Target, a response regulator from Burkholderiales (possibly one domain of it): MSTPISPSEPALRVGVVEDDMASRDTFVAMIGAQPDLALAMVAASCTEALDLLPQAPMDVLLVDLGLPDGSGLDVIRAARVQWPDCGILVSTIFGDEDHVLRSIEAGAMGYLLKDVSAAELAQEIRSLHAGGSPISPMVARKILARAAASLLPA
Starting binder, a nanobody of 122 residues: QVQLVETGGGLVQAGGSLRLSCAASGNVSNINTMGWYRQAPGKQRELVAAITSQGPTFYADSVQGRFTISRDNAKNAVYLQMNSLTPEDTAVYFCNAIILTGGSGGLAQHYWGQGTQVTVSS

The two are predicted to dock like this:
Amino acid sequence: MSTPISPSEPALRVGVVEDDMASRDTFVAMIGAQPDLALAMVAASCTEALDLLPQAPMDVLLVDLGLPDGSGLDVIRAARVQWPDCGILVSTIFGDEDHVLRSIEAGAMGYLLKDVSAAELAQEIRSLHAGGSPISPMVARKILARAAASLLPA
Amino acid sequence: QVQLVETGGGLVQAGGSLRLSCAASGNVSNINTMGWYRQAPGKQRELVAAITSQGPTFYADSVQGRFTISRDNAKNAVYLQMNSLTPEDTAVYFCNAIILTGGSGGLAQHYWGQGTQVTVSS
């Protein structure tokens, strides 16, 4: 009989919402490779994510905005209501400007490119949980450009 | 529930080889990822190798090129071939499985074996 054995320190619970099977499996394996991270849920669609969220306490949610049956923004909003302390990390391709800004409005706190390494993913998750806002330079430029049109300094 | 049973550990001389096996039983239809971790005395548990249901494998840098993970889906088993062993490989090796309640998605459940000792003498 195998017994679930937690790490000696509490693991950060991570949810993954990603429609591409290869990317989804890669993120699952990358998170599982880290002793201080534990996978909480995996969803391939907006509908599946919304059904699972109430059952999956989590510390960080990795979400793709372009889901086949809806927007990752709806998932972000639901996660913020259900788990107010959950950090939201968006996975994206080359910092799609309009999606990035809408995700900030929905409550996203960090951004990573989908071609990230396992070590980089783990560091981004840890940074986000510690109160950071991990953002690639390309995405950061787009955020700063839009902030210049509003009150927020860079 | 899922049970994981490791075999194949033992004492081996530096430069030698060992093959670890882990068999999963119980409700095994939804195993997404299987892997091997190790913990040396006084150190944190670290990944050694993992293999996903879709085929990709992952290896710690310290074992790349020396260790090979493989999976037999018919037997729900995972294997770790360890070649060119060094004393730094001495540790308890744990089998791990990640099960998703919906197969390719769902709530994640993590299972660990009891561990098997590997000792590499110089």
């Amino acid at each position: 009989m195998s017994t679930p054995i937690s790490p000696s320190e509490p693991a950060l619970r991570v949810g993954v919402v990603e429609d591409d099977m290869a990317s989804r499996d890669t993120f699952v394996a990358m998170i599982g490779a880290q002793p201080d991270l534990a996978l909480a849920m995996v969803a391939a669609s907006c509908t599946e994510a919304l059904d699972l969220l109430p059952q999956a306490p989590m510390d960080v949610l990795l979400v793709d905005l372009g889901l086949p049956d809806g927007s990752g923004l709806d998932v972000i909003r639901a996660a913020r209501v259900q788990w107010p302390d959950c950090g939201i990390l968006v996975s994206t391709i080359f910092g799609d400007e309009d999606h990035v800004l809408r995700s900030i409005e929905a409550g996203a706190m960090g951004y990573l490119l989908k071609d990230v390494s396992a070590a980089e993913l783990a560091q981004e998750i840890r940074s986000l949980h510690a109160g950071g806002s991990p953002i690639s330079p390309m995405v950061a430029r787009k955020i700063l450009a839009r902030a210049a049109a509003s009150l927020l300094p860079a | 529930q899922v049970q994981l049973v490791e075999t194949g550990g033992g004492l081996v001389q530096a430069g030698g080889s060992l093959r670890l096996s882990c068999a999963a039983s119980g409700n095994v239809s939804n195993i997404n990822t299987m892997g091997w971790y190790r913990q040396a005395p006084g150190k944190q548990r670290e990944l050694v190798a993992a293999i996903t249901s879709q085929g990709p494998t992952f290896y710690a840098d310290s074992v790349q090129g020396r260790f090979t993970i493989s999976r037999d889906n018919a037997k729900n088993a995972v294997y770790l071939q360890m070649n060119s062993l060094t004393p730094e490989d001495t540790a308890v090796y744990f089998c791990n499985a990640i099960i998703l309640t919906g197969g390719s998605g769902g709530l994640a459940q993590h299972y660990w074996g009891q561990g098997t000792q590997v000792t590499v003498s110089s």

Response regulators are bacterial signalling proteins, typically switched by phosphorylation. Everything below, structures and outcomes alike, is computed by a structural model: likely, but not verified by measurement. Residues are numbered sequentially along each chain as shown, not by an antibody scheme.

The site on the target combines two helical stretches, Met21 to Ala33 and Glu48 to Gln55, with the strand segments around Ala38 to Ala43 and some neighbouring loop residues. Much of it is small and hydrophobic, with acidic residues (Asp25, Glu48, Asp51) among the helical positions.

The starting nanobody covers the strand side with CDR3. Binder Gly106 and Ala108 make backbone-to-backbone hydrogen bonds with target Val42 and Ala40, while Leu100, Leu107 and His110 add side-chain contacts. Framework Tyr37 and Leu47 meet the Gly32/Ala33 end of the first helix, and CDR2 residues Gln54 and Phe58 touch Met21, Thr26 and Ala29. This design is the first running best.

## Round 1: p.Gly106His with p.Leu107Ile

What p.Gly106His and p.Leu107Ile produce together, where the target is concerned, is predicted to be weaker binding. Both substitutions sit in CDR3. In the running best, Gly106 pairs through its backbone with target Val42, and Leu107 packs against Leu52, Gln55 and Ala56. The model finds no reliable placement for the variant, so its new contacts cannot be read. One possible reason is that histidine brings bulk where glycine has no side chain. The pair is not carried forward.

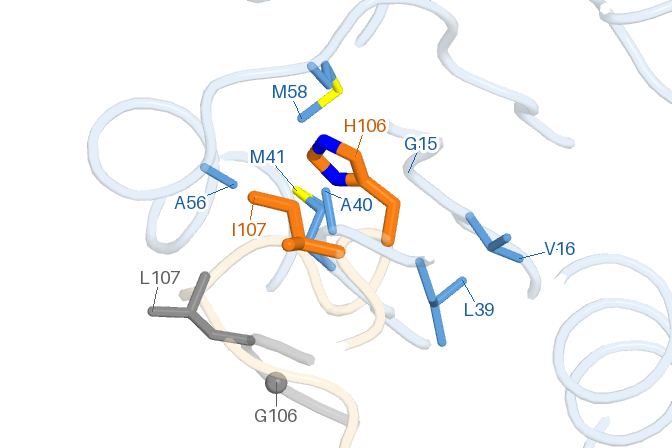
Close-up of p.Gly106His and p.Leu107Ile laid onto the earlier design's pose, with the old side chains gray, the new ones orange and target residues including Leu39, Ala40, Met41 and Ala56 blue. Throughout, dashed lines are the polar contacts of just the one model drawn; only those that persist from model to model count as bonds in the text.

## Round 2: p.Ser53Lys with p.Ala108Val

With p.Ser53Lys and p.Ala108Val, binding is predicted to come out weaker than for the running best. Ser53, in CDR2, makes only marginal contact with target Asp25. Ala108, in CDR3, does more: it packs on Leu39 and Ala40 and shares a backbone-to-backbone hydrogen bond with Ala40. A lysine near an aspartate looks attractive on charge alone, but the variant's pose is too uncertain to show whether they meet. Valine's extra bulk at 108 may be a cost, though the pair cannot be separated. The running best stays.

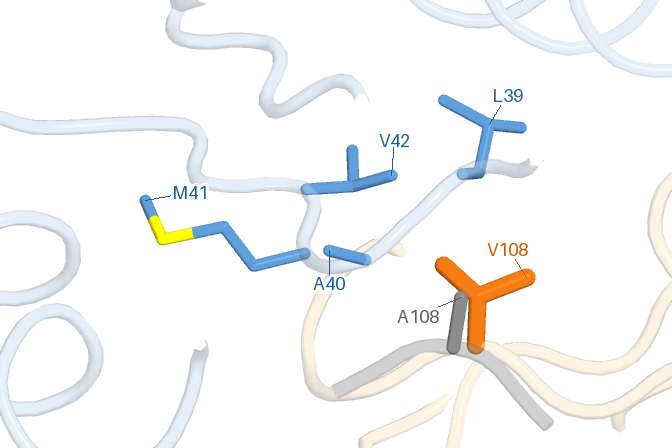
Close-up of p.Ala108Val beside target residues Leu39, Ala40, Met41 and Val42.

## Round 3: p.Ser104Asn with p.Gly106Phe

Mut p.Ser104Asn + p.Gly106Phe | predicted affinity flag: DOWN. Both positions are in CDR3. Ser104 only grazes target Arg24 and Val42, whereas Gly106 holds the backbone pairing with Val42. No dependable pose emerges for the variant, so the fate of that pairing is unknown. The large aromatic ring replacing glycine is a plausible culprit, but asparagine changes at the same time. Neither substitution is kept.

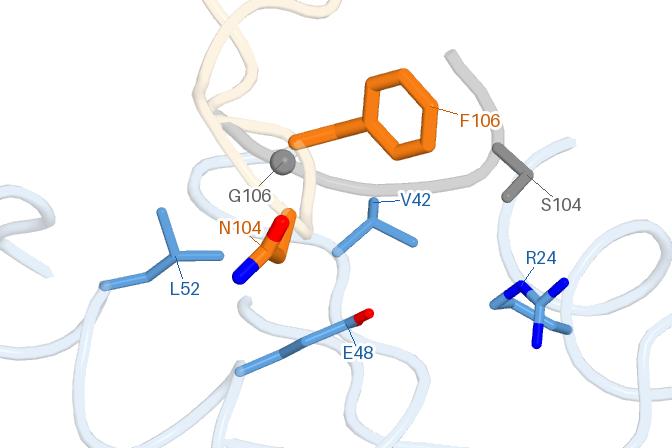
Close-up of p.Gly106Phe and p.Ser104Asn with target residues Arg24, Val42, Glu48 and Leu52.

## Round 4: p.Ala108Trp

What p.Ala108Trp produces, where the target is concerned, is predicted to be weaker binding. Here the substitution stands alone. Ala108 is the CDR3 residue that packs on target Leu39 and Ala40 and pairs with Ala40 through its backbone. The model cannot place the tryptophan variant with confidence. Its much greater size probably fits poorly where alanine sits close to the strand. Alanine remains in the running best.

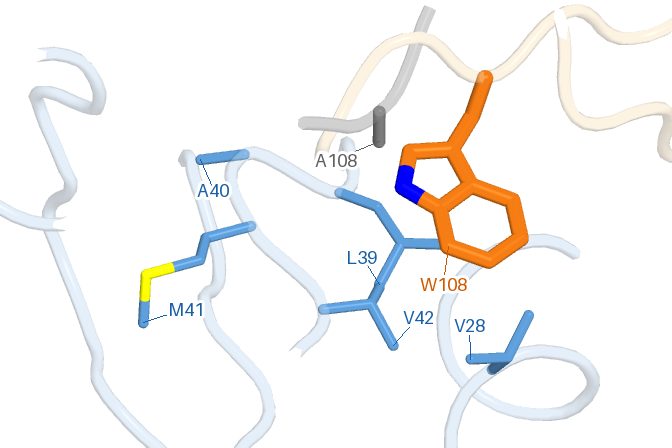
Close-up of p.Ala108Trp with target residues Val28, Leu39, Ala40, Met41 and Val42.

## Round 5: p.Asn32Tyr

With p.Asn32Tyr, binding is predicted to come out far stronger than for the running best. Asn32, in CDR1, has only slight contact with target Asp25 and Val28. Tyr32 hydrogen-bonds to Asp25 and packs on Val28, while the whole pose shifts. Tyrosine likely suits this spot because it offers both a polar hydroxyl and a broad aromatic surface. The shift means the gain may not all arise at this one residue. Tyr32 is carried forward in the new running best.

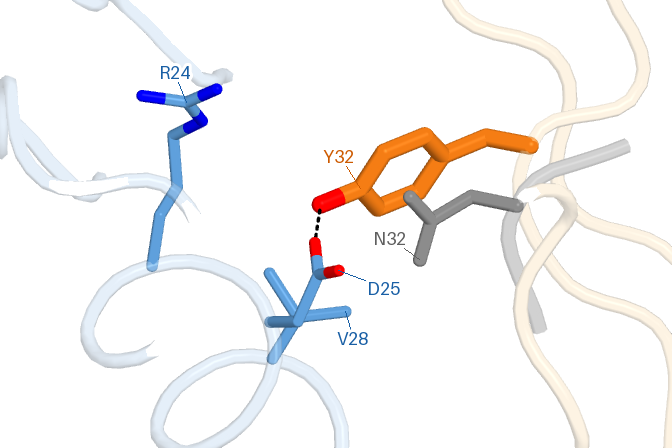
Close-up of p.Asn32Tyr with target residues Arg24, Asp25 and Val28.

## Round 6: p.Thr33Ile with p.Gly106Trp

Mut p.Thr33Ile + p.Gly106Trp | predicted affinity flag: DOWN, by a wide margin. Thr33, in CDR1, lightly touches target Val28; Gly106, in CDR3, keeps its backbone pairing with Val42. The variant has no trustworthy pose, so neither new side chain can be assigned a contact. Tryptophan is the largest possible replacement for glycine, which may matter here, but the two effects stay entangled. Both changes are dropped.

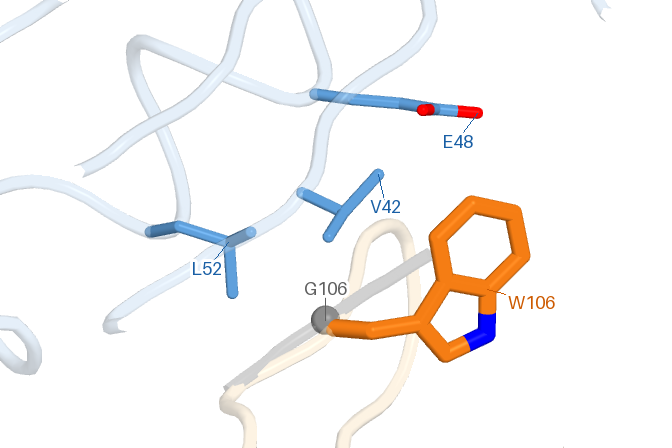
Close-up of p.Gly106Trp with target residues Val42, Glu48 and Leu52.

## Round 7: p.Thr52Lys with p.Gly105Asn

What p.Thr52Lys and p.Gly105Asn produce together, where the target is concerned, is predicted to be weaker binding. In CDR2, Thr52 packs on target Asp25; Lys52 keeps that packing and adds a salt bridge to it. In CDR3, Gly105 barely reaches Val42 and Glu48, while Asn105 packs on Glu48 and hydrogen-bonds to it. On paper the contacts improve, so they do not explain the loss. The running best is unchanged.

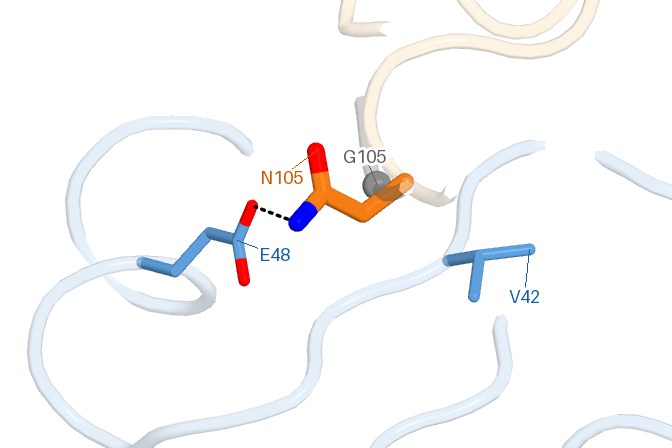
Close-up of p.Gly105Asn with target residues Val42 and Glu48.

## Round 8: p.Tyr32Glu with p.Gly106Val

With p.Tyr32Glu and p.Gly106Val, binding is predicted to come out far weaker than for the running best. Tyr32 in CDR1 supplies the hydrogen bond to target Asp25 and the packing on Val28; Gly106 in CDR3 supplies the backbone pairing with Val42. The variant cannot be placed confidently. Glutamate would put a negative charge near the negative Asp25, a likely source of repulsion, although valine at 106 may contribute too. Tyr32 and Gly106 both stay.

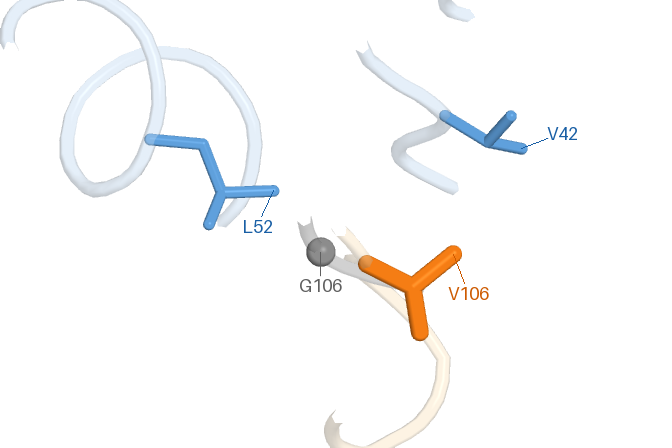
Close-up of p.Gly106Val with target residues Val42 and Leu52.

## Round 9: p.His110Asn

Mut p.His110Asn | predicted affinity flag: DOWN. His110, late in CDR3, uses its side chain to hydrogen-bond to the backbone of target Leu39 and also packs on that residue. Asn110 is left with only slight contact there. Elsewhere, binder Phe58 gains packing on Thr26, which evidently does not compensate in the prediction. Asparagine is polar too, but smaller, and probably covers Leu39 less well. Histidine is retained.

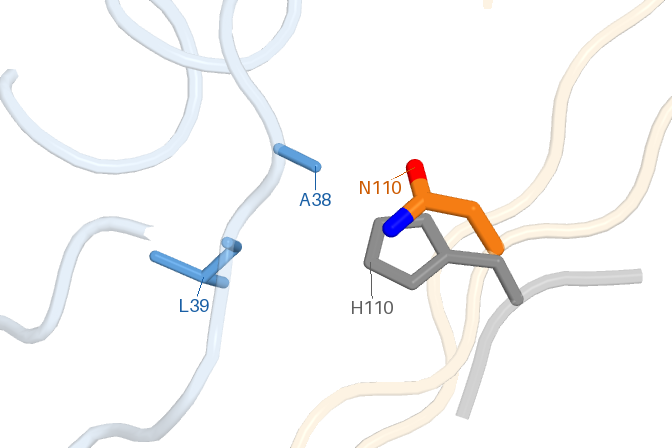
Close-up of p.His110Asn with target residues Ala38 and Leu39.

## Round 10: p.Tyr32Phe with p.Gly106Leu

What p.Tyr32Phe and p.Gly106Leu produce together, where the target is concerned, is predicted to be much weaker binding. The CDR1 change keeps the aromatic ring but removes the hydroxyl, so Phe32 has no side-chain means of hydrogen-bonding to target Asp25. The CDR3 change puts a bulky side chain at the glycine that pairs with Val42. With no clear pose and two substitutions, the loss cannot be divided between them. The running best stands.

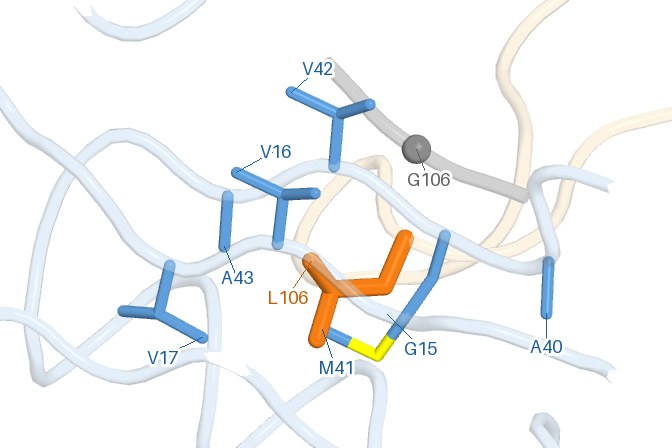
Close-up of p.Gly106Leu laid onto the earlier design's pose, with target residues including Ala40, Met41, Val42 and Ala43.

## Round 11: p.Tyr32Phe with p.Leu100Met

With p.Tyr32Phe and p.Leu100Met, binding is predicted to come out far weaker than for the running best. Phe32 returns, this time beside a CDR3 change at Leu100, which packs on target Val42. Leucine to methionine swaps one hydrophobic side chain for another, so the missing tyrosine hydroxyl is the likelier problem. That remains an inference, since the pose is unresolved and neither substitution is tested alone. Tyr32 and Leu100 are kept.

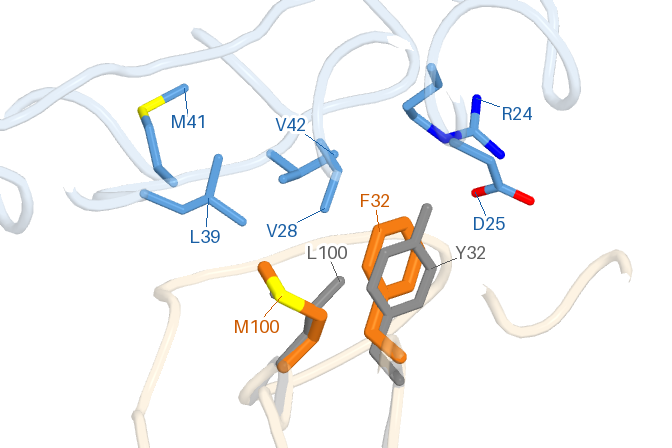
Close-up of p.Tyr32Phe and p.Leu100Met with target residues including Asp25, Val28, Leu39 and Val42.

## Round 12: p.Thr33Met with p.Gly102Arg

Mut p.Thr33Met + p.Gly102Arg | predicted affinity flag: UP. In CDR1, Thr33 has only a light touch on target Val28, whereas Met33 packs on Val28 and Ala29. In CDR3, Gly102 has no steady contact; Arg102 forms a salt bridge with Asp51 and packs on Leu52. Phe58 also gains packing on Thr26. Hydrophobic reach and opposite charge both plausibly help, but their shares are unknown. Both substitutions join the running best.

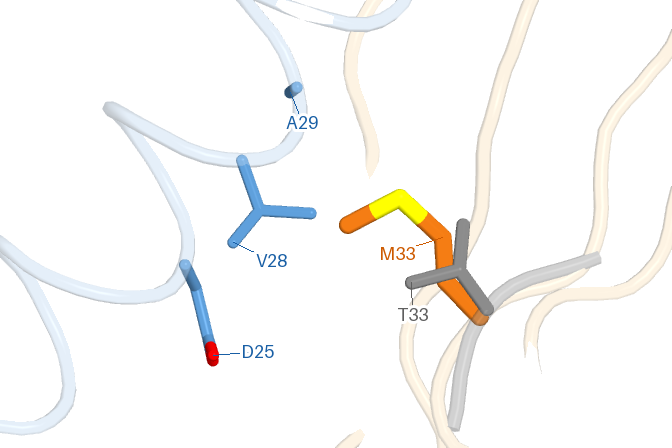
Close-up of p.Thr33Met with target residues Asp25, Val28 and Ala29.

## Round 13: p.Pro56Arg with p.Gly105Thr

What p.Pro56Arg and p.Gly105Thr produce together, where the target is concerned, is predicted to be tighter binding. In CDR2, Pro56 has no steady contact, while Arg56 packs on target Ala22 and Asp25 and forms a salt bridge with Asp25. In CDR3, Gly105 goes from slight contact to a threonine that packs on Val42, Ala43, Ala44 and Glu48 and hydrogen-bonds to Glu48.

Tyr32 now packs on Asp25 and Arg102 gains a salt bridge with Glu48, while Met33 loses Ala29 and Gln54 loses Met21. Added contact with acidic residues is a reasonable explanation, shared between the two changes. Both are carried forward.

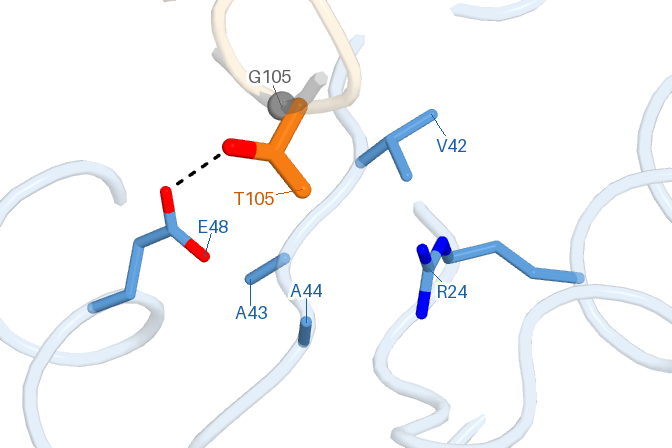
Close-up of p.Gly105Thr with target residues Arg24, Val42, Ala43, Ala44 and Glu48.

## Round 14: p.Leu107Ile

With p.Leu107Ile, binding is predicted to come out about equal to the running best. This CDR3 substitution, first seen in round 1, now stands alone. Ile107 packs on the same target residues as Leu107: Leu52, Gln55 and Ala56. The two side chains are similar in size and equally hydrophobic, which fits the flat result. The running best keeps leucine.

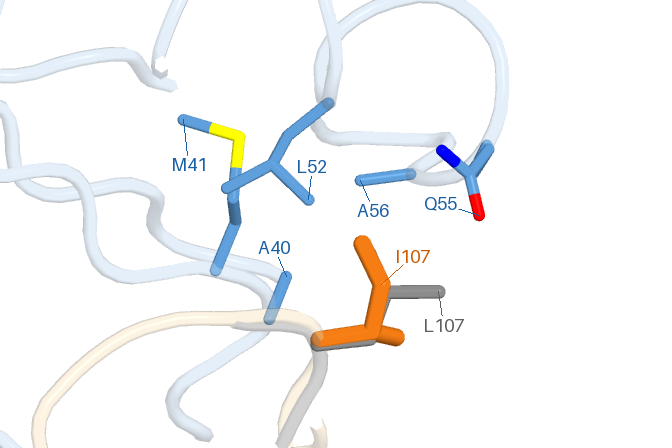
Close-up of p.Leu107Ile with target residues Ala40, Met41, Leu52, Gln55 and Ala56.

## Round 15: p.Thr52Ser with p.Leu107Ile

Mut p.Thr52Ser + p.Leu107Ile | predicted affinity flag: FLAT. In CDR2, Ser52 keeps the packing on target Asp25 and adds a hydrogen bond to it. Ile107 again reproduces leucine's contacts, and Gln54 regains packing on Met21. These small additions bring no clear predicted benefit, and the contacts do not say why. Neither substitution is adopted.

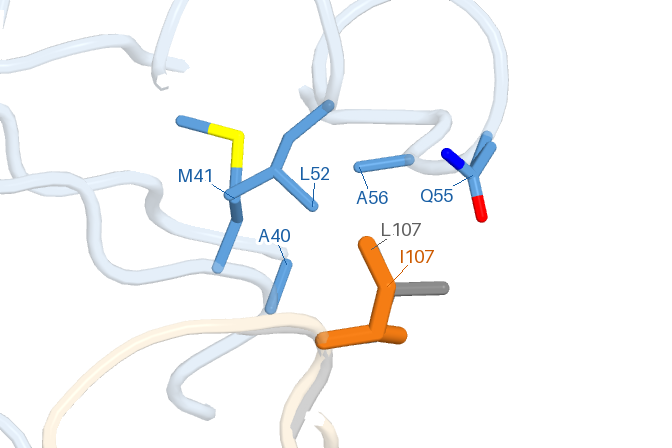
Close-up of p.Leu107Ile, in the variant that also carries p.Thr52Ser, with target residues Ala40, Met41, Leu52, Gln55 and Ala56.

## The final design

The overall best is the round 13 design: the starting nanobody with p.Asn32Tyr, p.Thr33Met, p.Gly102Arg, p.Gly105Thr and p.Pro56Arg. It is predicted to bind far more strongly than the start, through an interface the model places with confidence.

Final binder: QVQLVETGGGLVQAGGSLRLSCAASGNVSNIYMMGWYRQAPGKQRELVAAITSQGRTFYADSVQGRFTISRDNAKNAVYLQMNSLTPEDTAVYFCNAIILTRGSTGLAQHYWGQGTQVTVSS

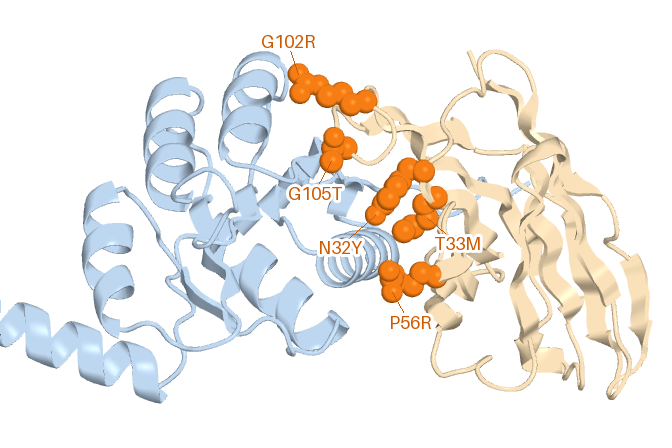
The whole final complex, with the target pale blue, the binder pale orange and the side chains that differ from the start shown as orange spheres.

## What this target wants from a binder

The predictions favor a tyrosine at binder position 32, where it meets target Asp25 and Val28. Asparagine is much weaker in a direct comparison; glutamate and phenylalanine also fare badly, though always alongside another change.

The acidic residues favor polar or positive partners. Arg56 meets Asp25, Arg102 meets Glu48 in the final complex, and Thr105 hydrogen-bonds to Glu48. Each arrives with another substitution, so its own worth is unsettled. Round 7 is the caution: a new salt bridge and hydrogen bond can still accompany a weaker prediction.

Against the strand, the predictions favor keeping CDR3 compact. Ala108 is best left small: tryptophan alone is weaker, and valine is weaker in a pair. Every replacement tried at Gly106 (histidine, phenylalanine, tryptophan, valine, leucine) falls in a losing pair, so glycine looks safest. His110 is worth keeping for its hold on Leu39.

Hydrophobic side chains suit the remaining contacts. Position 107 accepts leucine or isoleucine equally, Leu100 covers Val42, and Met33 covers Val28. What to avoid, on this evidence, is bulk at 106 or 108, negative charge facing Asp25, and the loss of the tyrosine hydroxyl at 32.